Tuning a nanobody against a DUF86 domain-containing protein

The surface we are covering is mostly helical, with charged side chains lying beside nonpolar ones. It belongs to our target, a DUF86 domain-containing protein from Anaerolineae, and our binder is a nanobody. Every structure and binding effect here is a computed estimate that only experiments could confirm.

Here is the target: MNERDKTRLADMLDAARTAVAFTVGRTRESLDSDLMFTFAAVRAIEIVGEAAAQVSQPAREQLNHIPWHNIIGMRNRIVHEYMNVDNDIVWEVLTRNLPFLIRQLEKFNSETDDIEPS

And here is the starting nanobody: QVQLQESGGGLVQAGSSLRLACAATGSSLSSYSVGWYRQAPGKQRGMVAIISPRGFTFYADSVKGRFTISRDNAKNTVYLQMNSLKPEDTATYYCHAFGPGSGGESLLLYSYWGQGTQVTVSS

The predicted pose of the binder on its target:
């Protein structure tokens, strides 16, 4: 795994952790009533997908438990036509998909010293 | 434990600039996300800006383009540069450090709040 891949994995982990932390003290309904929370969450999801898209194919094969296609495409699942946001999908990403991604990246880090934890 | 102290607030006229600082003691902020939140009387506390450990930034739409969050890990401090201030920006501004810290567990979330600094923007 090269240094560019290590950087992209660290960016994914950092953005994913930040996004999950937005949910502390919040509920699904917070996305409907707090547009700032919603847009920050969508931005963090975009950062994760953008970093994932730049991870090399060999690195993706080394981390084959990560659903790369789904992670790269998460923003497209949550944005409807005319840039409307599907808050049910946003909440699912924040509470299920990103915690799973975090666990996979942390497991890989603990098995190697190749990725510097933040 | 992390202790946060905000500074840089005050009374200014519309169109002015201020720079808020959030200085930490007790532990390094380098592994935390740090945010600025604000609360005006009678309103809920709302996010203004957040910066991740690796420097990704997040802004409320109402401040995007006018406010800039930054961090200086050597000084253990996070800044909020506030330009083109409006009366609507009047609030108590709070610093918030959060996240898993340096401990490694993704769902062990730490949360520390400062005491707040007042920003008042007159028309």
């Amino acid at each position: 795994m090269n240094e560019r891949d290590k950087t992209r994995l660290a960016d994914m982990l950092d953005a994913a952790r930040t996004a999950v932390a937005f949910t502390v003290g919040r509920t699904r309904e917070s996305l409907d009533s707090d547009l700032m929370f919603t847009f920050a969450a969508v931005r963090a999801i975009e950062i994760v997908g953008e970093a994932a898209a730049q991870v090399s194919q060999p690195a993706r094969e080394q981390l084959n438990h990560i659903p790369w296609h789904n992670i790269i495409g998460m923003r497209n699942r949550i944005v409807h036509e005319y840039m409307n946001v599907d808050n049910d999908i946003v909440w699912e990403v924040l509470t299920r998909n990103l915690p799973f991604l975090i666990r996979q990246l942390e497991k890989f880090n603990s098995e190697t010293d190749d990725i510097e934890p933040s | 434990q992390v202790q946060l102290q905000e500074s840089g607030g005050g009374l200014v006229q519309a169109g002015s600039s201020l720079r808020l600082a959030c200085a930490a003691t007790g532990s390094s902020l380098s592994s935390y996300s740090v945010g600025w939140y604000r609360q005006a009387p009678g309103k809920q506390r709302g996010m203004v800006a957040i910066i991740s450990p690796r420097g990704f930034t997040f802004y409320a739409d109402s401040v995007k383009g006018r406010f800039t969050i930054s961090r200086d890990n050597a000084k253990n401090t996070v800044y909020l540069q506030m330009n083109s201030l409006k009366p609507e920006d009047t609030a108590t501004y709070y610093c918030h450090a959060f996240g898993p810290g340096s401990g490694g567990e993704s769902l062990l979330l730490y949360s520390y709040w400062g005491q707040g600094t007042q920003v008042t923007v007159s028309s």

Residues are numbered sequentially along each chain, with no antibody numbering scheme. Every substitution is in the binder, and each mutant is built on and compared with the current lead, meaning the best design so far.

1. With Ser52Thr, predicted affinity for the target decreases sharply relative to the current lead, our starting design. Ser52, in the CDR2 loop, hydrogen bonds to the target's Asp14. Threonine keeps a hydroxyl and adds only a methyl group, but the mutant has no reliable binding pose, so the contacts cannot explain the drop.

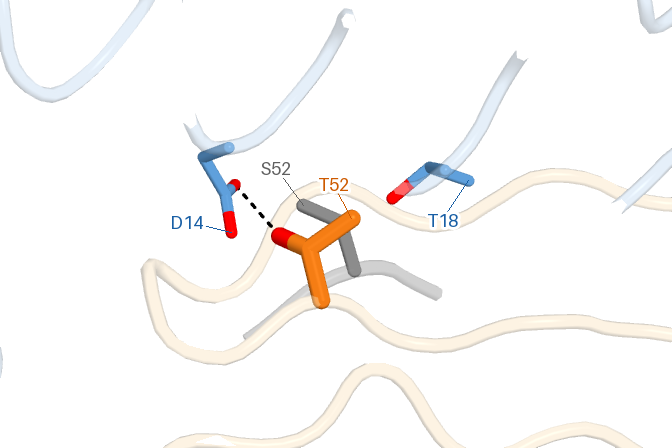
Ser52Thr near Asp14 and Thr18, with the old side chain in gray, the new one in orange and target residues in blue. Dashes in these pictures mark polar contacts in a single prediction; the discussion ignores those that don't recur across predictions.

2. According to the prediction, the Leu109Tyr mutant binds worse than the current lead. Leu109, in CDR3, rests against the target's Ala21. A larger, partly polar ring may suit that small nonpolar contact poorly, though the mutant's placement is too uncertain to tell.

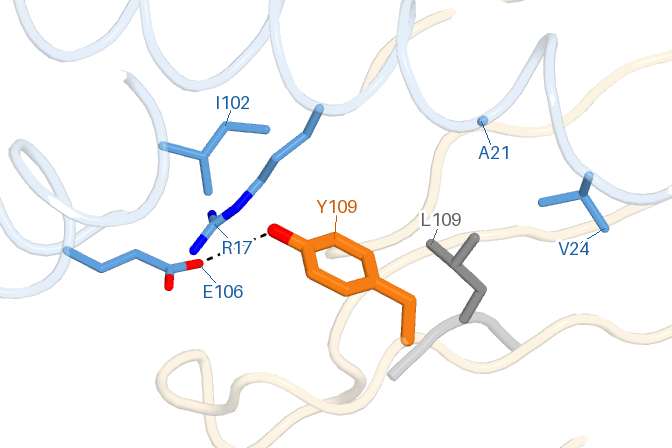
Leu109Tyr with target residues Arg17, Ala21, Val24, Ile102 and Glu106.

3. For Phe58Gln, modelled affinity falls far below the current lead's. This CDR2 ring lies across the target's Thr18, Phe22, Ala40, Arg43, Ala44 and Ile47. The mutant finds no dependable pose, and I infer that a flexible, polar amide is a poor way to cover this largely hydrophobic patch.

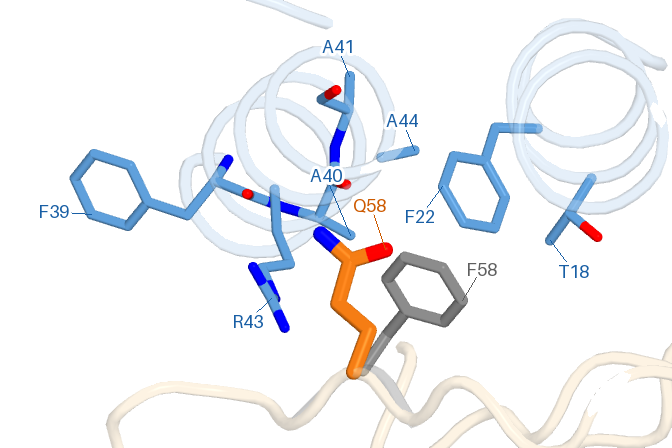
Phe58Gln laid onto the earlier design's pose, with target residues including Thr18, Phe22, Ala40, Arg43 and Ala44.

4. When we assess Ser52Arg, the binder is predicted to underperform the current lead by a wide margin. Arginine could in principle turn serine's hydrogen bond with the target's Asp14 into a salt bridge, but no convincing complex emerges. It may be too long for a spot that a short hydroxyl already reaches.

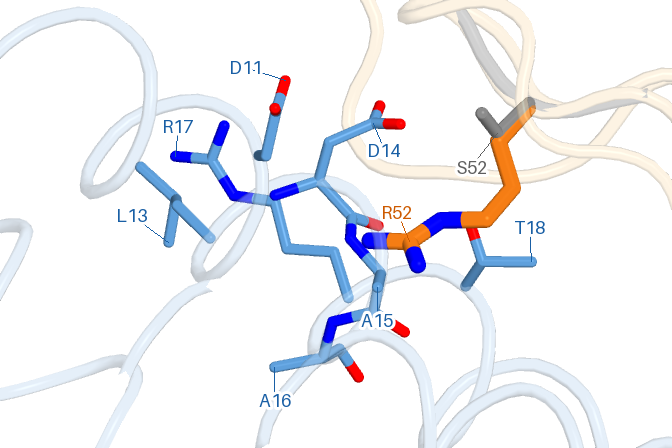
Ser52Arg laid onto the earlier design's pose, with target residues including Asp11, Asp14, Arg17 and Thr18.

5. Let's talk about Ser52Ala. It badly hurts predicted binding. Alanine is smaller than serine, so crowding is an unlikely cause, but it lacks the hydroxyl that bonds to the target's Asp14. That suggests the bond matters, although we have no trustworthy pose to check.

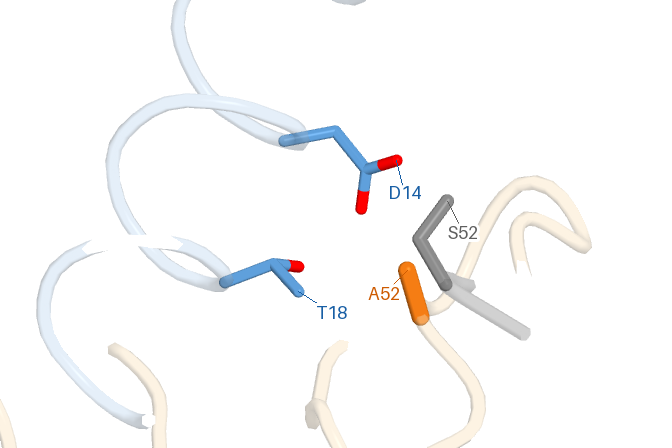
Ser52Ala beside target residues Asp14 and Thr18.

6. The way I read the prediction, Ser106Asp is a loss for binding. The binder's Ser106, in CDR3, touches the target's Ile102 and Glu106, hydrogen bonding to the latter through side chain and backbone. Aspartate would bring negative charge next to that glutamate. Repulsion is plausible, but the mutant's pose is unresolved.

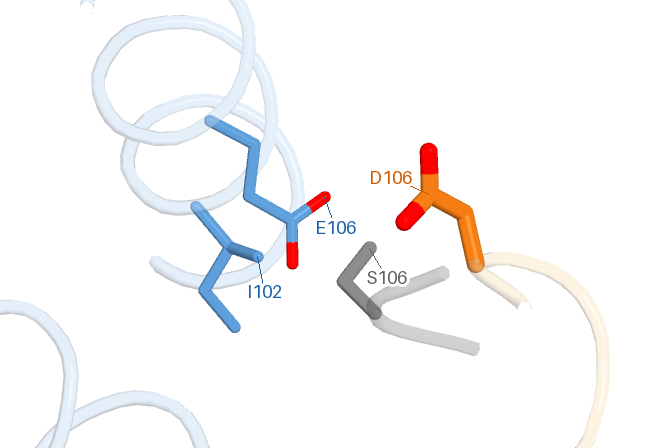
Ser106Asp laid onto the earlier design's pose, near target residues Ile102 and Glu106.

7. Computed affinity after Phe56Leu decreases steeply against the current lead. Phe56, in CDR2, leans on the target's Asp11 and Ile47. Leucine is hydrophobic too, yet gives no reliable pose, so the reach and flat face of the ring may be what counts.

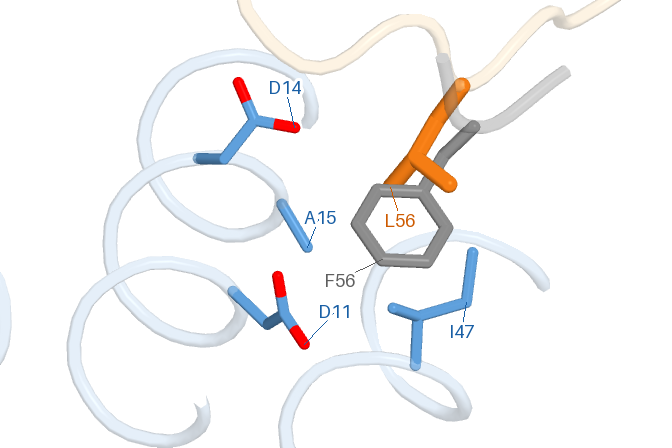
Pro53Gly's neighbor position is not shown

8. According to the prediction, Pro53Gly binds about as well as the current lead. In CDR2, proline's packing against the target's Asp14 gives way to a backbone hydrogen bond, and the binder shifts. Its Ser33 now packs against the target's Thr18, and its Phe98 against Val20 and Val24. Meanwhile its Asp61 leaves the target's Phe39, and its Ser106 stops bonding to Glu106. These changes seem to cancel, and the starting design stays our lead.

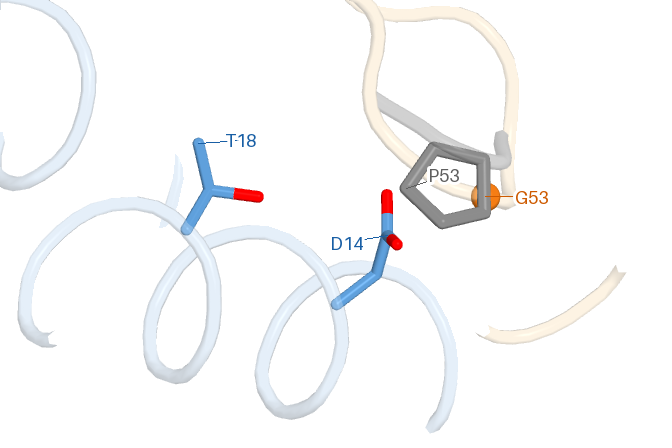
Pro53Gly with target residues Asp14 and Thr18.

9. For Ser106Gly, predicted affinity is lower than the current lead's. Where serine made hydrogen bonds and packing contacts, glycine only grazes the target's Glu106. The binder's framework residue Met47 also loses the target's Met36. Those uncompensated losses, perhaps with a floppier loop, could account for the decline.

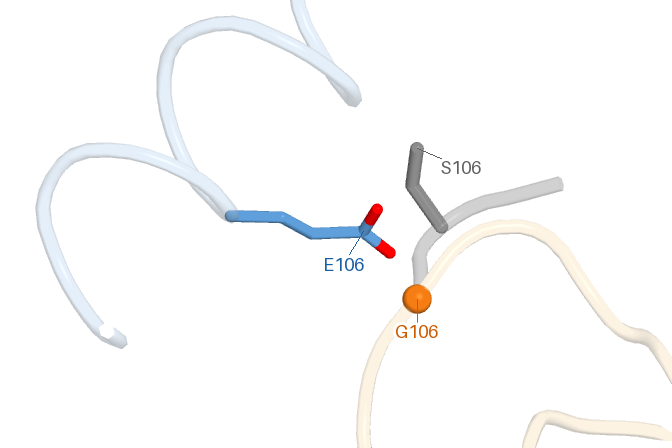
Ser106Gly near the target's Glu106, with the old binder laid onto the new pose.

10. On assessing Pro100Val, we find the binder predicted to outperform the current lead greatly. This CDR3 proline touches only the target's Arg17, whereas valine also reaches Val20 and Ala21. The binder's Phe98 picks up the target's Phe22, and its Leu107 picks up Pro99 and Ile102. Broader nonpolar packing apparently outweighs losing the binder's Asp61 contact with Phe39 and its Ser106 hydrogen bonds to Glu106. This mutant becomes the current lead.

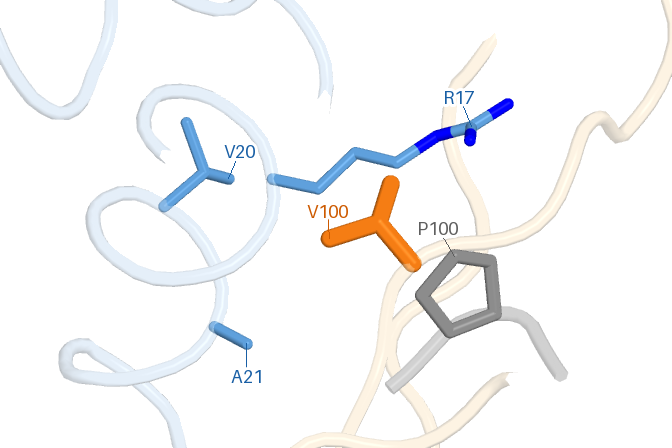
Pro100Val with target residues Arg17, Val20 and Ala21.

11. Let's talk about Pro53Lys. It hurts modelled binding severely. Lysine gains a backbone hydrogen bond to the target's Asp14 and a salt bridge to Glu116, but puts positive charge near Arg17. The pose moves, separating the binder's Met47 from Met36 and its Phe98 from Phe22. Glycine also shifts the pose, without a net cost, so I suspect lysine's charge or bulk more than the missing proline.

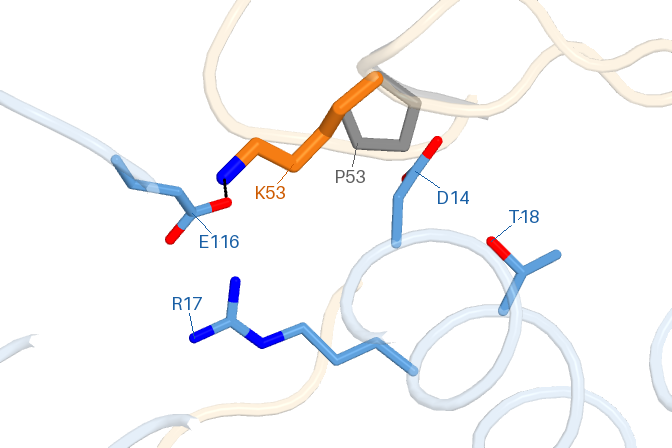
Pro53Lys among target residues Asp14, Arg17, Thr18 and Glu116.

12. As I see the computed result, Arg54Leu is a large loss for binding. This CDR2 arginine lies along the target's Ala10, Asp11 and Asp14, with a salt bridge to Asp11 and a backbone hydrogen bond to Asp14. The mutant cannot be placed with confidence. Presumably an uncharged, greasy side chain is a poor partner for these acids.

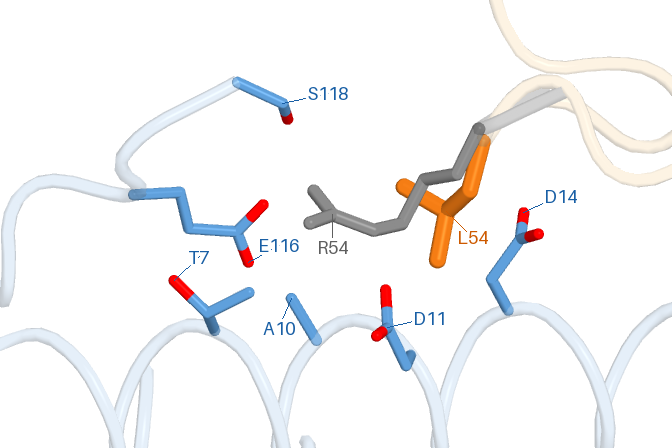
Arg54Leu laid onto the earlier design's pose, with target residues including Ala10, Asp11 and Asp14.

13. Following Gly99Leu, predicted affinity increases over the current lead. In CDR3, glycine only brushes the target's Ala21, and leucine only brushes Arg17. But the binder's Val100 gains a backbone hydrogen bond to Arg17 and its Ser102 gains one to Glu106, while its Phe98 lets go of Phe22. The benefit looks indirect, perhaps because leucine restricts the loop's shape. We carry it forward with Val100.

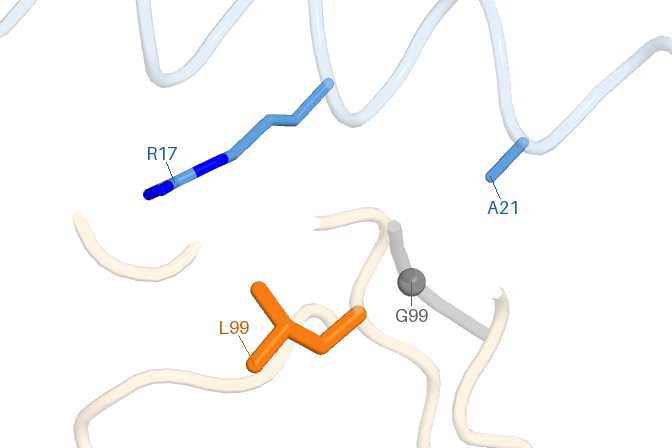
Gly99Leu near target residues Arg17 and Ala21.

14. According to the prediction, Ser52Thr, now made on a lead carrying Leu99 and Val100, binds about the same as that lead. Threonine keeps the hydrogen bond to the target's Asp14 and packs against Asp14 and Thr18, while the binder's Phe58 loses Ile47. We keep serine. The same substitution fares far worse in the starting design, so its effect depends on context, and the revised CDR3 may make the complex more forgiving.

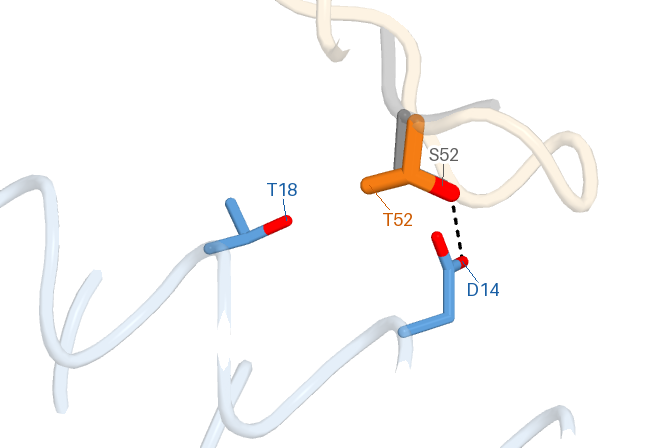
Ser52Thr with target residues Asp14 and Thr18.

15. With Ser33Thr, computed affinity drops far below the current lead's. Either side chain at this CDR1 position hydrogen bonds to the target's Thr18. Elsewhere, the binder's Phe98 takes over the target's Val24 from Leu109, and its Val100 trades Ala21 for Ile102. The extra methyl may nudge CDR3, but these swaps don't readily explain so large a loss.

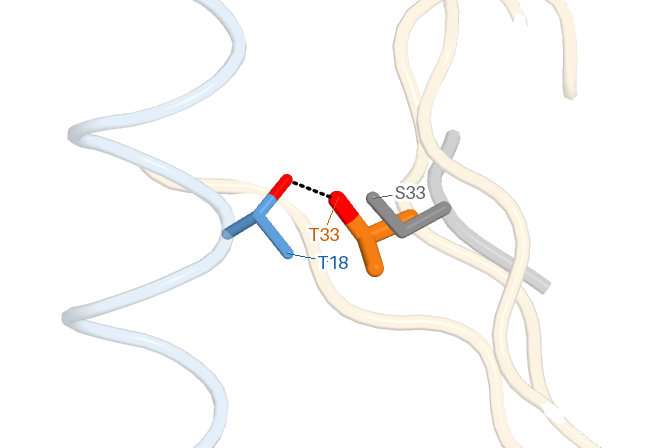
Ser33Thr beside the target's Thr18.

16. When we assess Phe98Leu, the binder is expected to underperform the current lead badly. Both CDR3 side chains contact the target's Ala21. The binder's Ser102 gains the target's Arg103, but its Leu109 loses Val24. Perhaps the ring supports neighboring loop residues in a way leucine cannot, though the contacts account for little of the drop.

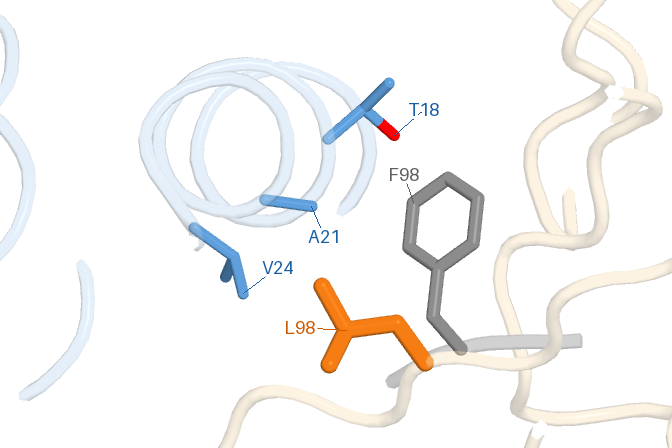
Phe98Leu with target residues Thr18, Ala21 and Val24.

17. Let's talk about Gly101Val. It helps predicted binding. In CDR3, glycine has only a glancing contact with the target's Glu106, and valine merely skims Arg17 and Glu106. The binder's Ser102 does gain packing against the target's Arg103. With so little direct contact, I suspect that branched valine steadies the loop. This mutant becomes the current lead.

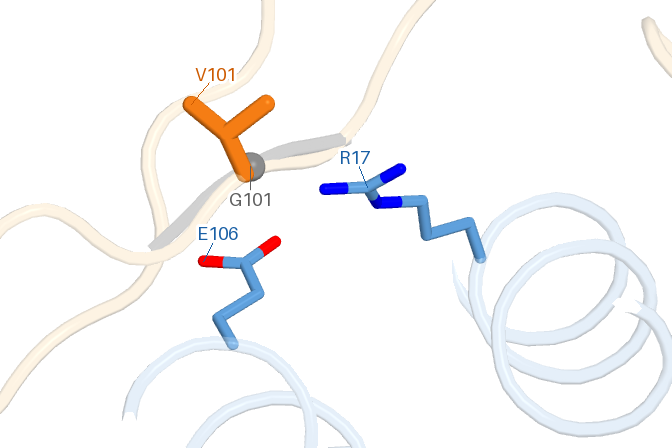
Gly101Val near target residues Arg17 and Glu106.

Our best design overall combines Gly99Leu, Pro100Val and Gly101Val, and is predicted to bind far better than the start, with a confidently modelled interface.

Here is its sequence: QVQLQESGGGLVQAGSSLRLACAATGSSLSSYSVGWYRQAPGKQRGMVAIISPRGFTFYADSVKGRFTISRDNAKNTVYLQMNSLKPEDTATYYCHAFLVVSGGESLLLYSYWGQGTQVTVSS

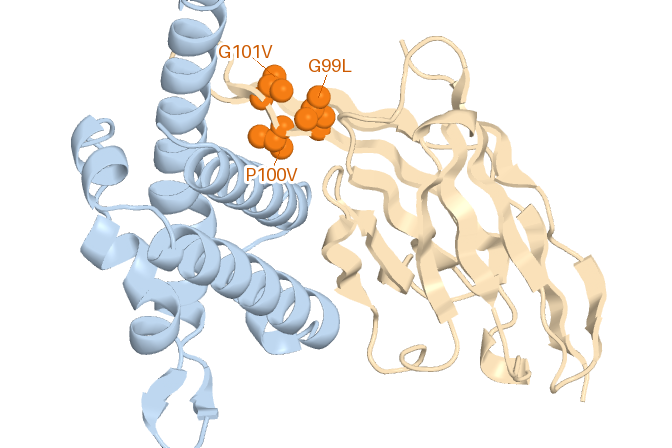
The whole final complex, with the target in pale blue, the binder in pale orange and the side chains that differ from the start as orange spheres.

So what does this target want? The predictions favor a CDR2 that meets its acidic Asp11 and Asp14 with a positive Arg54 and a small hydroxyl at binder position 52. They favor aromatic rings at binder positions 56 and 58, the first against the target's Asp11 and Ile47, the second across the patch around Phe22. In CDR1, they prefer serine at position 33, facing the target's Thr18.

In CDR3, they favor Phe98 over the target's Ala21, then aliphatic side chains at positions 99 to 101. The binder's Val100 packs directly on Arg17 and Ala21, while its neighbors probably shape the loop. Its Leu107 and Leu109 extend the nonpolar contact to the target's Pro99, Ile102 and Val24.

The predictions argue against trading the binder's interface phenylalanines for leucine or glutamine as tried here, removing the charge at 54, placing lysine at 53 near the target's Arg17, or putting alanine or arginine at 52. They also disfavor tyrosine at 109 and aspartate or glycine at 106, though these were tried only in the starting design. And since even one added methyl can be costly in one setting and harmless in another, judge each substitution in the design that will carry it.